# Reading a nanobody interface on a DUF721 domain protein

## The target surface and the binder's loops

The surface covered here is mostly helical, and it mixes two characters: a greasy patch with a tyrosine at its edge, and a run of acidic side chains with a histidine and a lysine nearby. It belongs to a DUF721 domain-containing protein from Bacteroidota. The binder is a nanobody, a single antibody domain that reaches its target through three loops, CDR1, CDR2 and CDR3. All structures and outcomes described here are computed; none is measured.

Target sequence: MKSLEELFGDYAQKPELDGKLKETRIRQAWASIAGEYIDKYTTYLRLRDDSLLVEINDSTLRHELFLHKEEVLEKVNAFLGEQLVNHIQIR

Starting nanobody, the first template: QVQLVESGGSLVQPGGSLRLSCAASGRTSSIRLMGWFRQAPGKEREFVAAISLTFPEINYADSAKGRFTLSRDNTKNTVYLQMNSLKPDDTAVYYCAASGSLFIHSGADRWNYWGQGTQVTVSS

Backbone model:
Amino acid sequence: MKSLEELFGDYAQKPELDGKLKETRIRQAWASIAGEYIDKYTTYLRLRDDSLLVEINDSTLRHELFLHKEEVLEKVNAFLGEQLVNHIQIR
Amino acid sequence: QVQLVESGGSLVQPGGSLRLSCAASGRTSSIRLMGWFRQAPGKEREFVAAISLTFPEINYADSAKGRFTLSRDNTKNTVYLQMNSLKPDDTAVYYCAASGSLFIHSGADRWNYWGQGTQVTVSS
């Protein structure tokens, strides 16, 4: 009989659930990925397929993140351990 | 096209304090980060501290935490490294560095602009 961790791992192999687990990992570690200042002003985070949506409650920070989207993606994919997120929307 | 000029390096006794400064000039609108690295003889260049010019983020190396304070003036063109409780192990050439990256990296190869360095010597 599989342990809870093994069942959770098997379940995570399904595409839809795998996406939700990646999103949850990113959300829970957002302060470590992006820094505490960005985390403080992040009001929403969602992953759909390979596209990450991040809503930022500060217009200057939002603009800088938009200009540096590739650096944000690099940080996220480094955290995930592989190139899994290919697009980011900064709102 | 960014020039960095360090100043403030000196000989000090153990337990003493020293304040380094770095002034940036040139195309400074392209930089997002300023920071300090140091290099002791026979060692690789080591991250000390860096500050974002864009938002209030500062990172310190473990060897600097609690003893060194990085700050900047309101113009965003000059940063200061206040070094307290200095030890002989802090003896090094201190380099100012700048980058156009948004996120601070401890690897020296991720930094685009470098000053010529200022010598700090901590000795009895």

Residues are numbered sequentially along each chain, not by an antibody scheme. In the starting model, the binder's CDR2 residue Phe55 covers the target's Tyr37, Ile38 and Leu61, with the binder's Pro56 also against Tyr37. From CDR1, Arg32 forms a salt bridge with the target's Glu64. In CDR3, Leu102 and Phe103 lie along the helix carrying the target's Glu71, and Arg110 pairs with the target's Glu74.

## CDR2 over Tyr37, and Arg110 near Glu74

The first mutant combines Glu57Leu in CDR2 with Arg110Tyr in CDR3. Predicted verdict: a badly impaired binder. In the template, Glu57 has no lasting contact with the target, while Arg110 forms a salt bridge with the target's Glu74. The model finds no reliable placement for either new side chain. Losing a positive charge opposite an acid may contribute, but the two substitutions are not separated. The template stays.

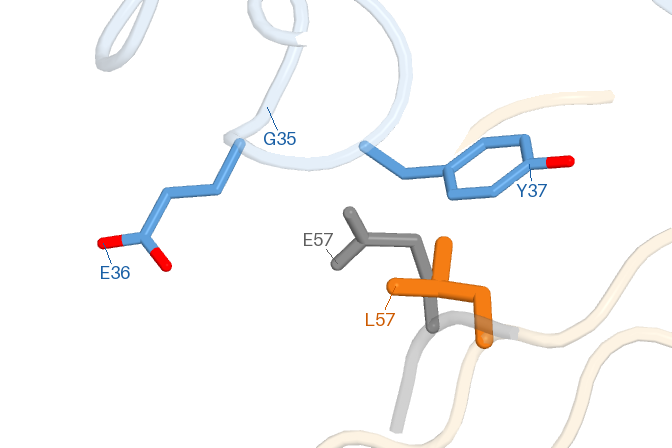
Glu57Leu in close-up, with the old side chain gray, the new one orange and the target's Gly35, Glu36 and Tyr37 blue. Throughout, dashed lines are the polar contacts of just the one model drawn; some don't hold up in repeat predictions, and the text doesn't count them.

The next mutant carries Phe55Leu, in the middle of CDR2. The predicted binding call against the target is a gain, and Leu55 enters the template. Phe55 touches the target's Tyr37, Ile38 and Leu61; Leu55 keeps only Tyr37, and the neighboring Thr54 loses its contact with the target's Glu64. The contact list therefore does not explain the gain. Perhaps a smaller greasy side chain simply fits this spot with less crowding.

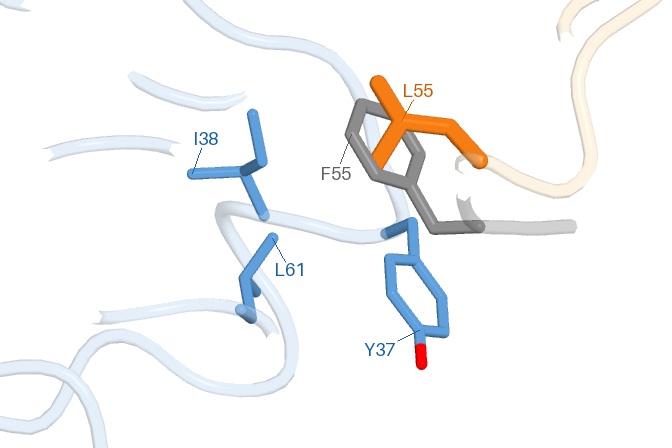
Phe55Leu beside the target's Tyr37, Ile38 and Leu61.

Arg110Asp tests CDR3 near the target's Glu74. Carrying it, the complex is predicted to be less stable than the template, which is kept. The salt bridge to Glu74 disappears, and Asp110 makes no lasting contact of its own. The likely reason is charge: an acid now sits where a base faced an acid, so attraction gives way to repulsion.

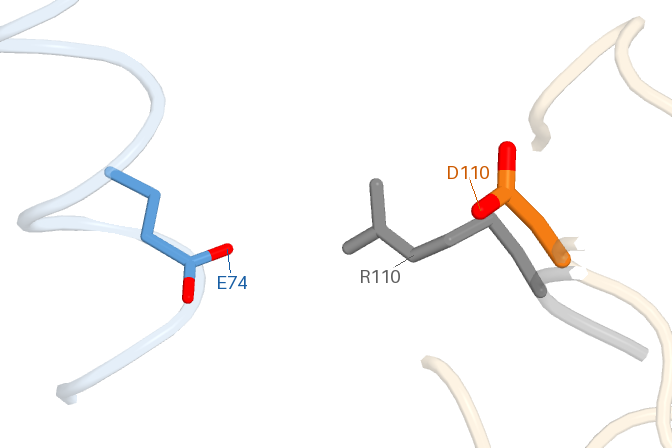
Arg110Asp near the target's Glu74.

Leu55Ile returns to the middle of CDR2. Put simply, this mutant is predicted to stick to the target just as before, so the template keeps Leu55. Ile55 still rests on the target's Tyr37 and adds Ile38, while the binder's Leu102 gains the target's Leu65. These extra contacts bring no clear predicted benefit. Leucine and isoleucine are equally greasy and similar in size, which may be why they are interchangeable here.

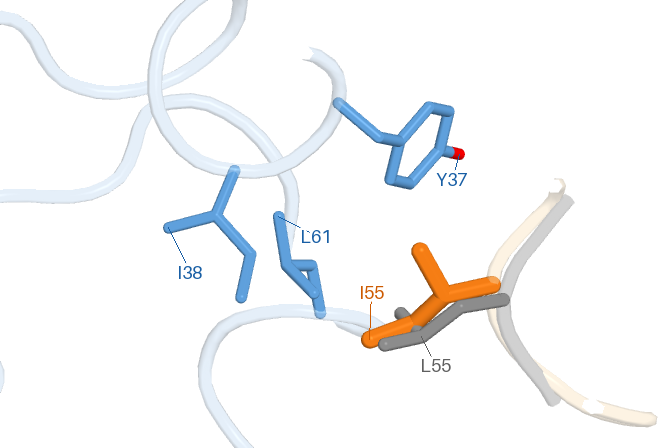
Leu55Ile beside the target's Tyr37, Ile38 and Leu61.

Leu55Ile then appears together with Pro56Ser, the adjacent CDR2 position. With both, the binder is predicted to hold on to the target much more loosely than the template does, and neither change is kept. In the template, Leu55 and Pro56 both rest on the target's Tyr37; in the mutant, neither new residue has a dependable position. Because Leu55Ile alone is neutral, suspicion falls on Pro56Ser, or on the pairing. Serine is smaller and more polar than proline, so it probably offers Tyr37 a poorer surface.

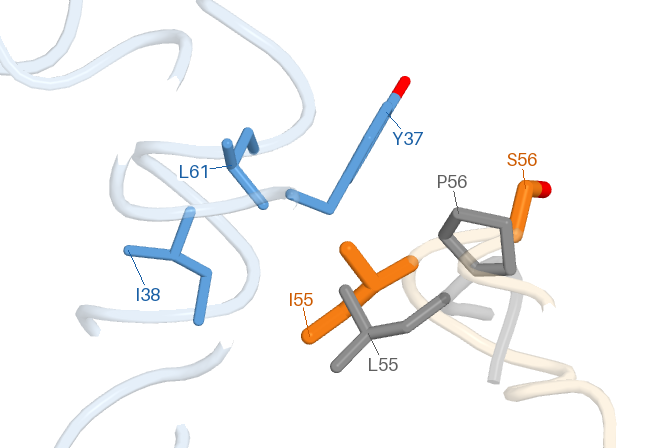
Leu55Ile and Pro56Ser beside the target's Tyr37, Ile38 and Leu61.

## The CDR3 tip, with Arg32 alongside

Leu102Arg changes a greasy residue near the tip of CDR3. Predicted verdict: a badly impaired binder, and the template is unchanged. Leu102 lies against the target's His68, and its backbone hydrogen-bonds to the target's Glu71. The model cannot place Arg102 with confidence. Although acids are nearby, a long charged side chain is probably a poor substitute for a compact greasy one at this spot.

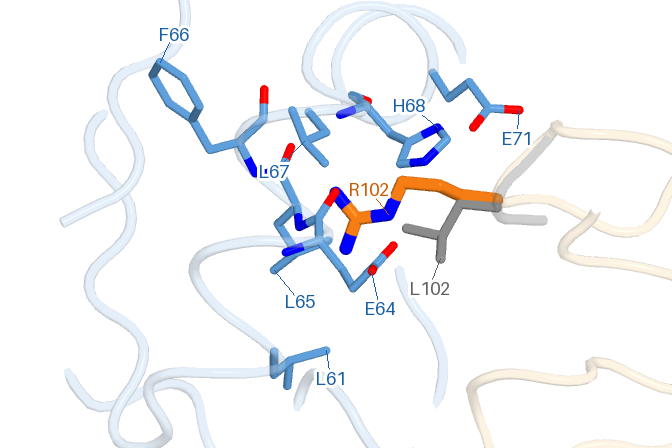
Leu102Arg laid onto the earlier design's pose, with target residues including Leu65, His68 and Glu71.

The following mutant pairs Arg32Tyr in CDR1 with Ser101Arg in CDR3. The predicted binding call is a loss, so the template stands. Arg32 has a salt bridge to the target's Glu64 and rests on His68; Tyr32 keeps both neighbors, but with a hydrogen bond to Glu64 instead of a salt bridge. Ser101 hydrogen-bonds to the target's Glu71, whereas Arg101 forms salt bridges with Glu71 and Glu74. The new contacts look favorable, so the loss is not obvious from them. Removing the positive charge at position 32 may be the cost, though the pair leaves this open.

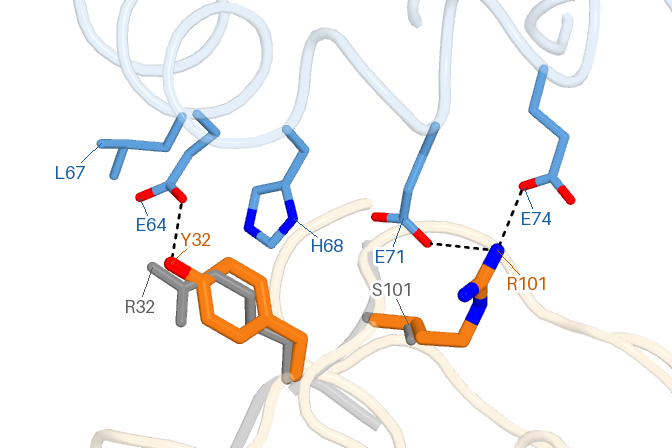
Arg32Tyr and Ser101Arg near the target's Glu64, His68, Glu71 and Glu74.

Arg110Lys revisits the CDR3 position near the target's Glu74. The complex is predicted to be about as stable as the template, which retains arginine. Lys110 loses the salt bridge to Glu74 and forms no lasting contact in its place. That makes the specific bridge look dispensable in the model. Lysine does keep the positive charge, and general attraction to the acidic surface may be enough.

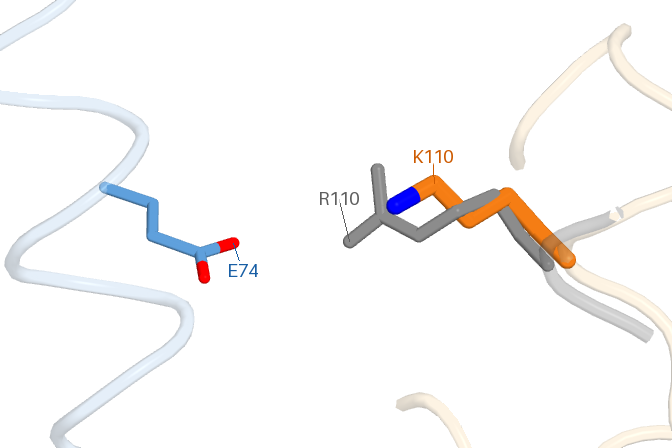
Arg110Lys near the target's Glu74.

Pro56Asn in CDR2 is next combined with Phe103Leu in CDR3. Put simply, the pair is predicted to make the binder stick to the target far less tightly, and the template remains. Pro56 rests on the target's Tyr37, while Phe103 covers Ile38, Glu71, Val72 and Lys75. Neither replacement is placed reliably. Leucine is greasy but smaller than phenylalanine, and asparagine is more polar than proline; either change could reduce the fit, and this mutant cannot say which matters more.

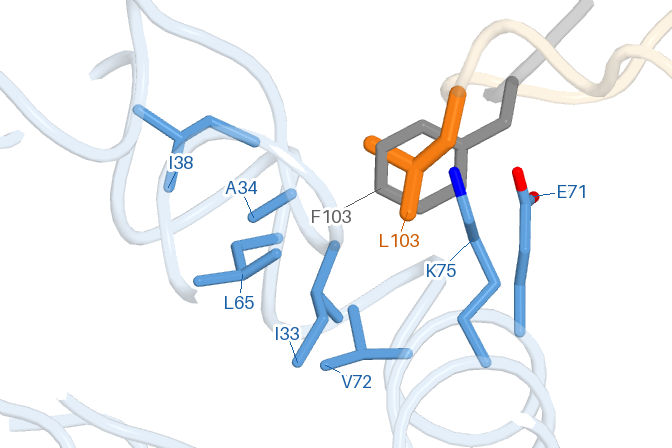
Phe103Leu among target residues including Ile38, Glu71, Val72 and Lys75.

## CDR3 along the acidic helix, and the loops beside it

Ser101Arg now comes with Asp109Glu, both in CDR3. After these substitutions, the binder is predicted to hold on to the target more tightly than the template does, and both are carried forward. Ser101 makes a hydrogen bond to the target's Glu71; Arg101 lies against Glu71 and forms salt bridges with it and Glu74. Position 109 has no lasting target contact before or after. A larger side chain covering more of Glu71 is a plausible source of the gain, but Asp109Glu is not tested alone.

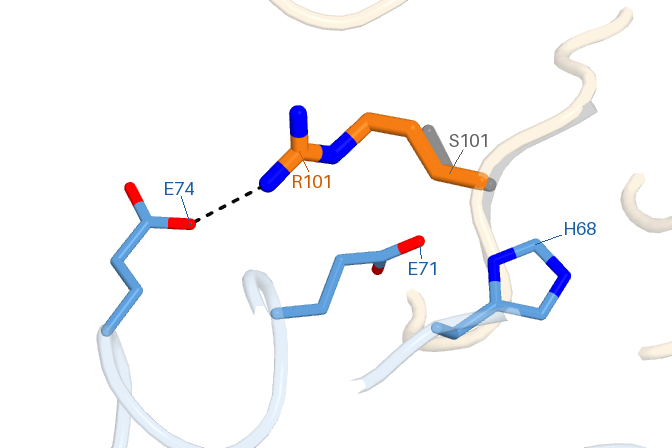
Ser101Arg near the target's His68, Glu71 and Glu74.

Pro56Ile in CDR2 and Phe103Lys in CDR3 are then tried together. Predicted verdict: a badly impaired binder, with the template retained. The mutant gives up Pro56's contact with the target's Tyr37 and Phe103's broad contact with Ala34, Ile38, Glu71, Val72 and Lys75, and neither new side chain settles in the model. Lysine at 103 swaps a greasy ring for a charge, near a target lysine, which probably hurts. The share due to Pro56Ile is unknown.

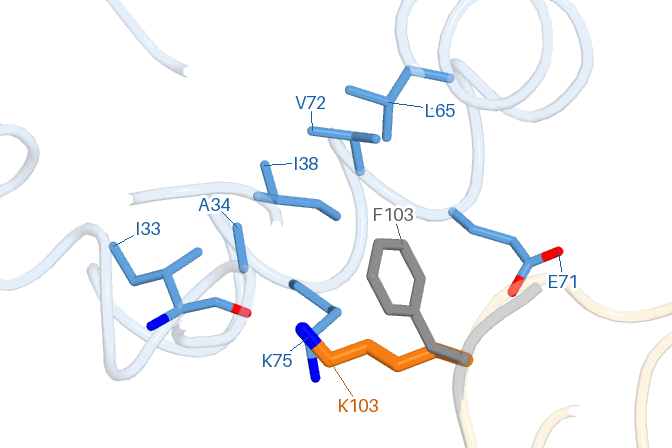
Phe103Lys laid onto the earlier design's pose, with target residues including Ala34, Ile38, Glu71, Val72 and Lys75.

Arg32Ser in CDR1 is joined by Pro56Ala in CDR2. The predicted binding call is a loss, and the template does not change. Arg32 had a salt bridge to the target's Glu64 and contacts with His68; Ser32 has no lasting contact, and Ala56 no longer holds Tyr37. Elsewhere in the binder, Thr54 gains Glu64, Leu55 gains Ile38, and Glu57's side chain hydrogen-bonds to the backbone of Glu36. These additions evidently do not compensate. Both new side chains are smaller, so lost reach is a reasonable explanation, without dividing the blame.

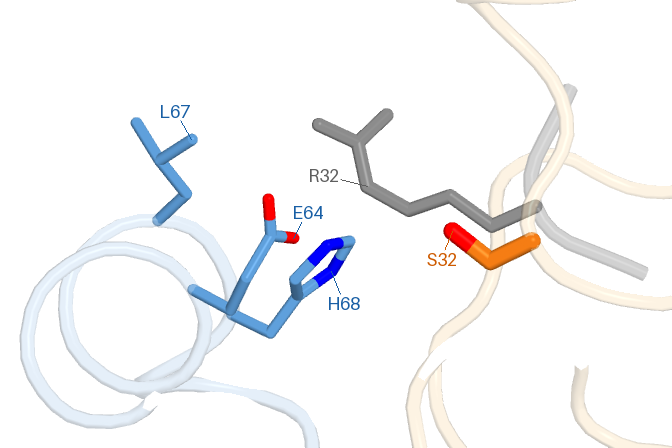
Arg32Ser near the target's Glu64, Leu67 and His68.

Arg101Tyr tests the CDR3 residue beside the target's Glu71. With it, the complex is predicted to be about as stable as the template, where Arg101 stays. Tyr101 still rests on Glu71 but gives up the salt bridges to Glu71 and Glu74. The positive charge therefore does not seem essential here. Both side chains are large enough to cover Glu71, which may be what counts.

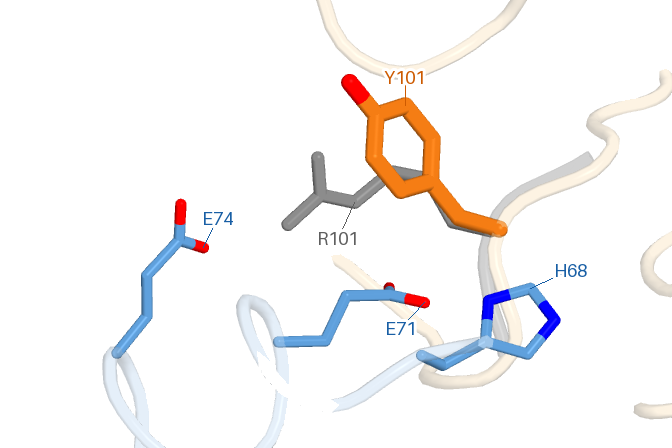
Arg101Tyr near the target's His68, Glu71 and Glu74.

## CDR2 toward Thr60, and the rest of CDR3

Thr54Phe places an aromatic ring in CDR2, next to Leu55. Put simply, this mutant is predicted to stick to the target more tightly, and Phe54 joins the template. Thr54 has no lasting target contact, whereas Phe54 covers the target's Thr60, Leu61 and Glu64. Leu55 also gains Ile38, while Arg32 loses its contacts with His68. A large greasy ring beside Leu61 probably buries more surface than a small polar threonine can.

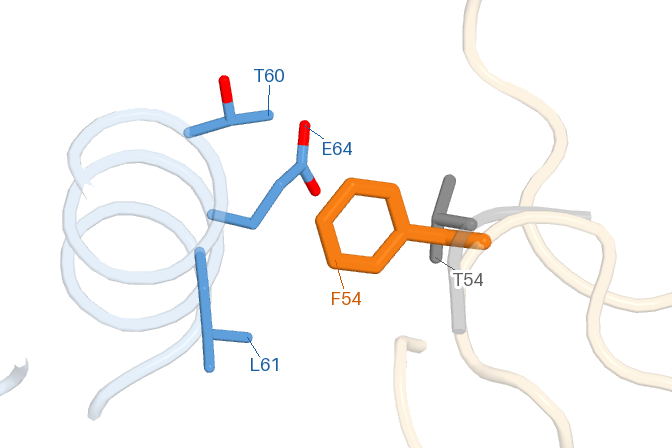
Thr54Phe beside the target's Thr60, Leu61 and Glu64.

Phe103Tyr and Arg110Asn change two CDR3 positions at once. After both, the binder is predicted to hold on to the target far more loosely than the template does, so neither is kept. Tyr103 retains Glu71, Val72 and Lys75 and adds Ala34, including a hydrogen bond to its backbone, but loses Ile38. Asn110 loses the salt bridge to Glu74. These modest changes do not fully explain so large a drop. The added polar group at 103 and the missing charge at 110 are both candidates.

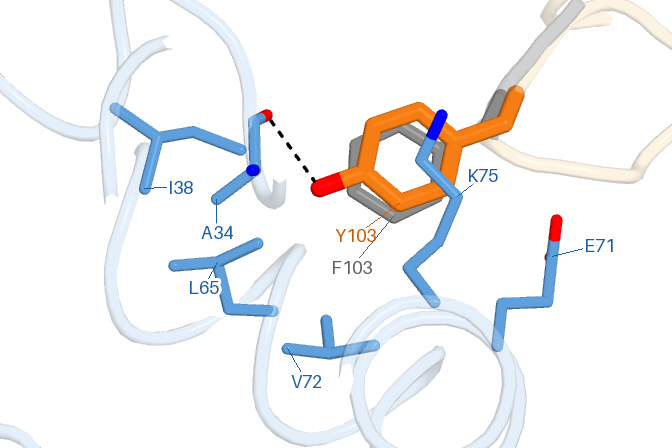
Phe103Tyr among target residues including Ala34, Ile38, Glu71, Val72 and Lys75.

Ser106Glu alters a CDR3 residue that does not touch the target. Predicted verdict: an equivalent binder, and the template keeps serine. Glu106 makes no lasting contact either. With nothing on the target close by, a change of charge probably has little to act on.

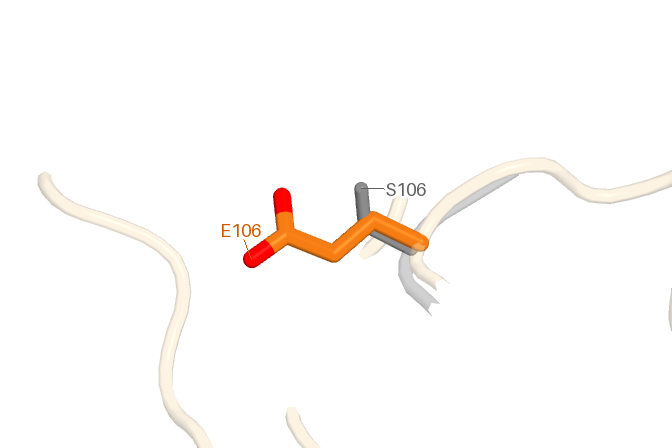
Ser106Glu, with no target residue close enough to be drawn.

Arg32Thr in CDR1 accompanies Phe103Leu in CDR3. The predicted binding call is a large loss, and the template stands. Arg32's salt bridge to the target's Glu64 and Phe103's contacts with Ile38, Glu71, Val72 and Lys75 are all put at risk, and the model places neither replacement with confidence. Threonine lacks arginine's charge and leucine is smaller than phenylalanine, so both may contribute.

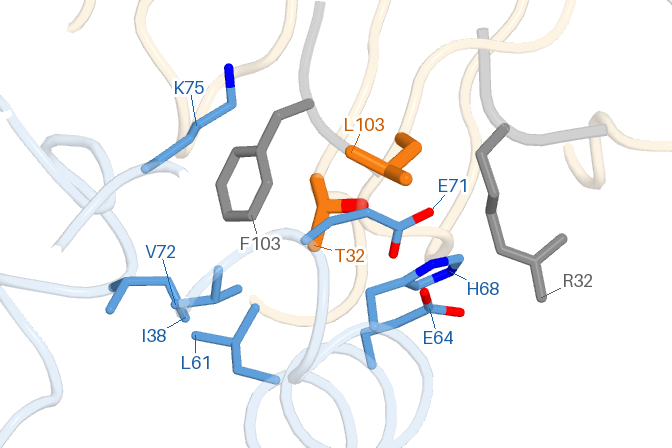
Phe103Leu and Arg32Thr, with target residues including Ile38, Glu64, Glu71, Val72 and Lys75.

The overall best design is therefore the template with Phe54, Leu55, Arg101 and Glu109, predicted to bind far better than the starting nanobody.

Final sequence: QVQLVESGGSLVQPGGSLRLSCAASGRTSSIRLMGWFRQAPGKEREFVAAISLFLPEINYADSAKGRFTLSRDNTKNTVYLQMNSLKPDDTAVYYCAASGRLFIHSGAERWNYWGQGTQVTVSS

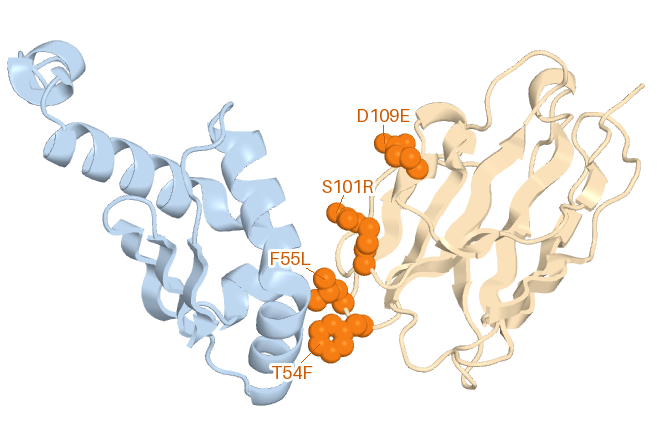
The whole final complex, with the target pale blue, the binder pale orange and the side chains that differ from the start shown as orange spheres.

## What this target wants from a binder

The predictions favor a greasy CDR2 against the target's Tyr37, Ile38 and Leu61. At binder position 54, a large aromatic ring does better than threonine; at 55, leucine or isoleucine serves equally well, with leucine preferred to phenylalanine. Proline at 56 is best left alone: every mutant that replaces it is predicted to be worse, although always alongside another substitution.

In CDR3, the predictions favor keeping Leu102, since arginine there is strongly disfavored, and Phe103, whose leucine, lysine and tyrosine replacements all coincide with large losses, again in pairs. Position 101 suits a large side chain over the target's Glu71, either arginine or tyrosine.

Facing the target's acids, positive charge is the safer choice. Arg32 opposite Glu64 has no successful replacement among tyrosine, serine and threonine, though none is tested alone. At 110, arginine and lysine are equivalent, while aspartate is worse. Avoid placing acids opposite the target's glutamates, and expect little from positions such as 106 that do not reach the target.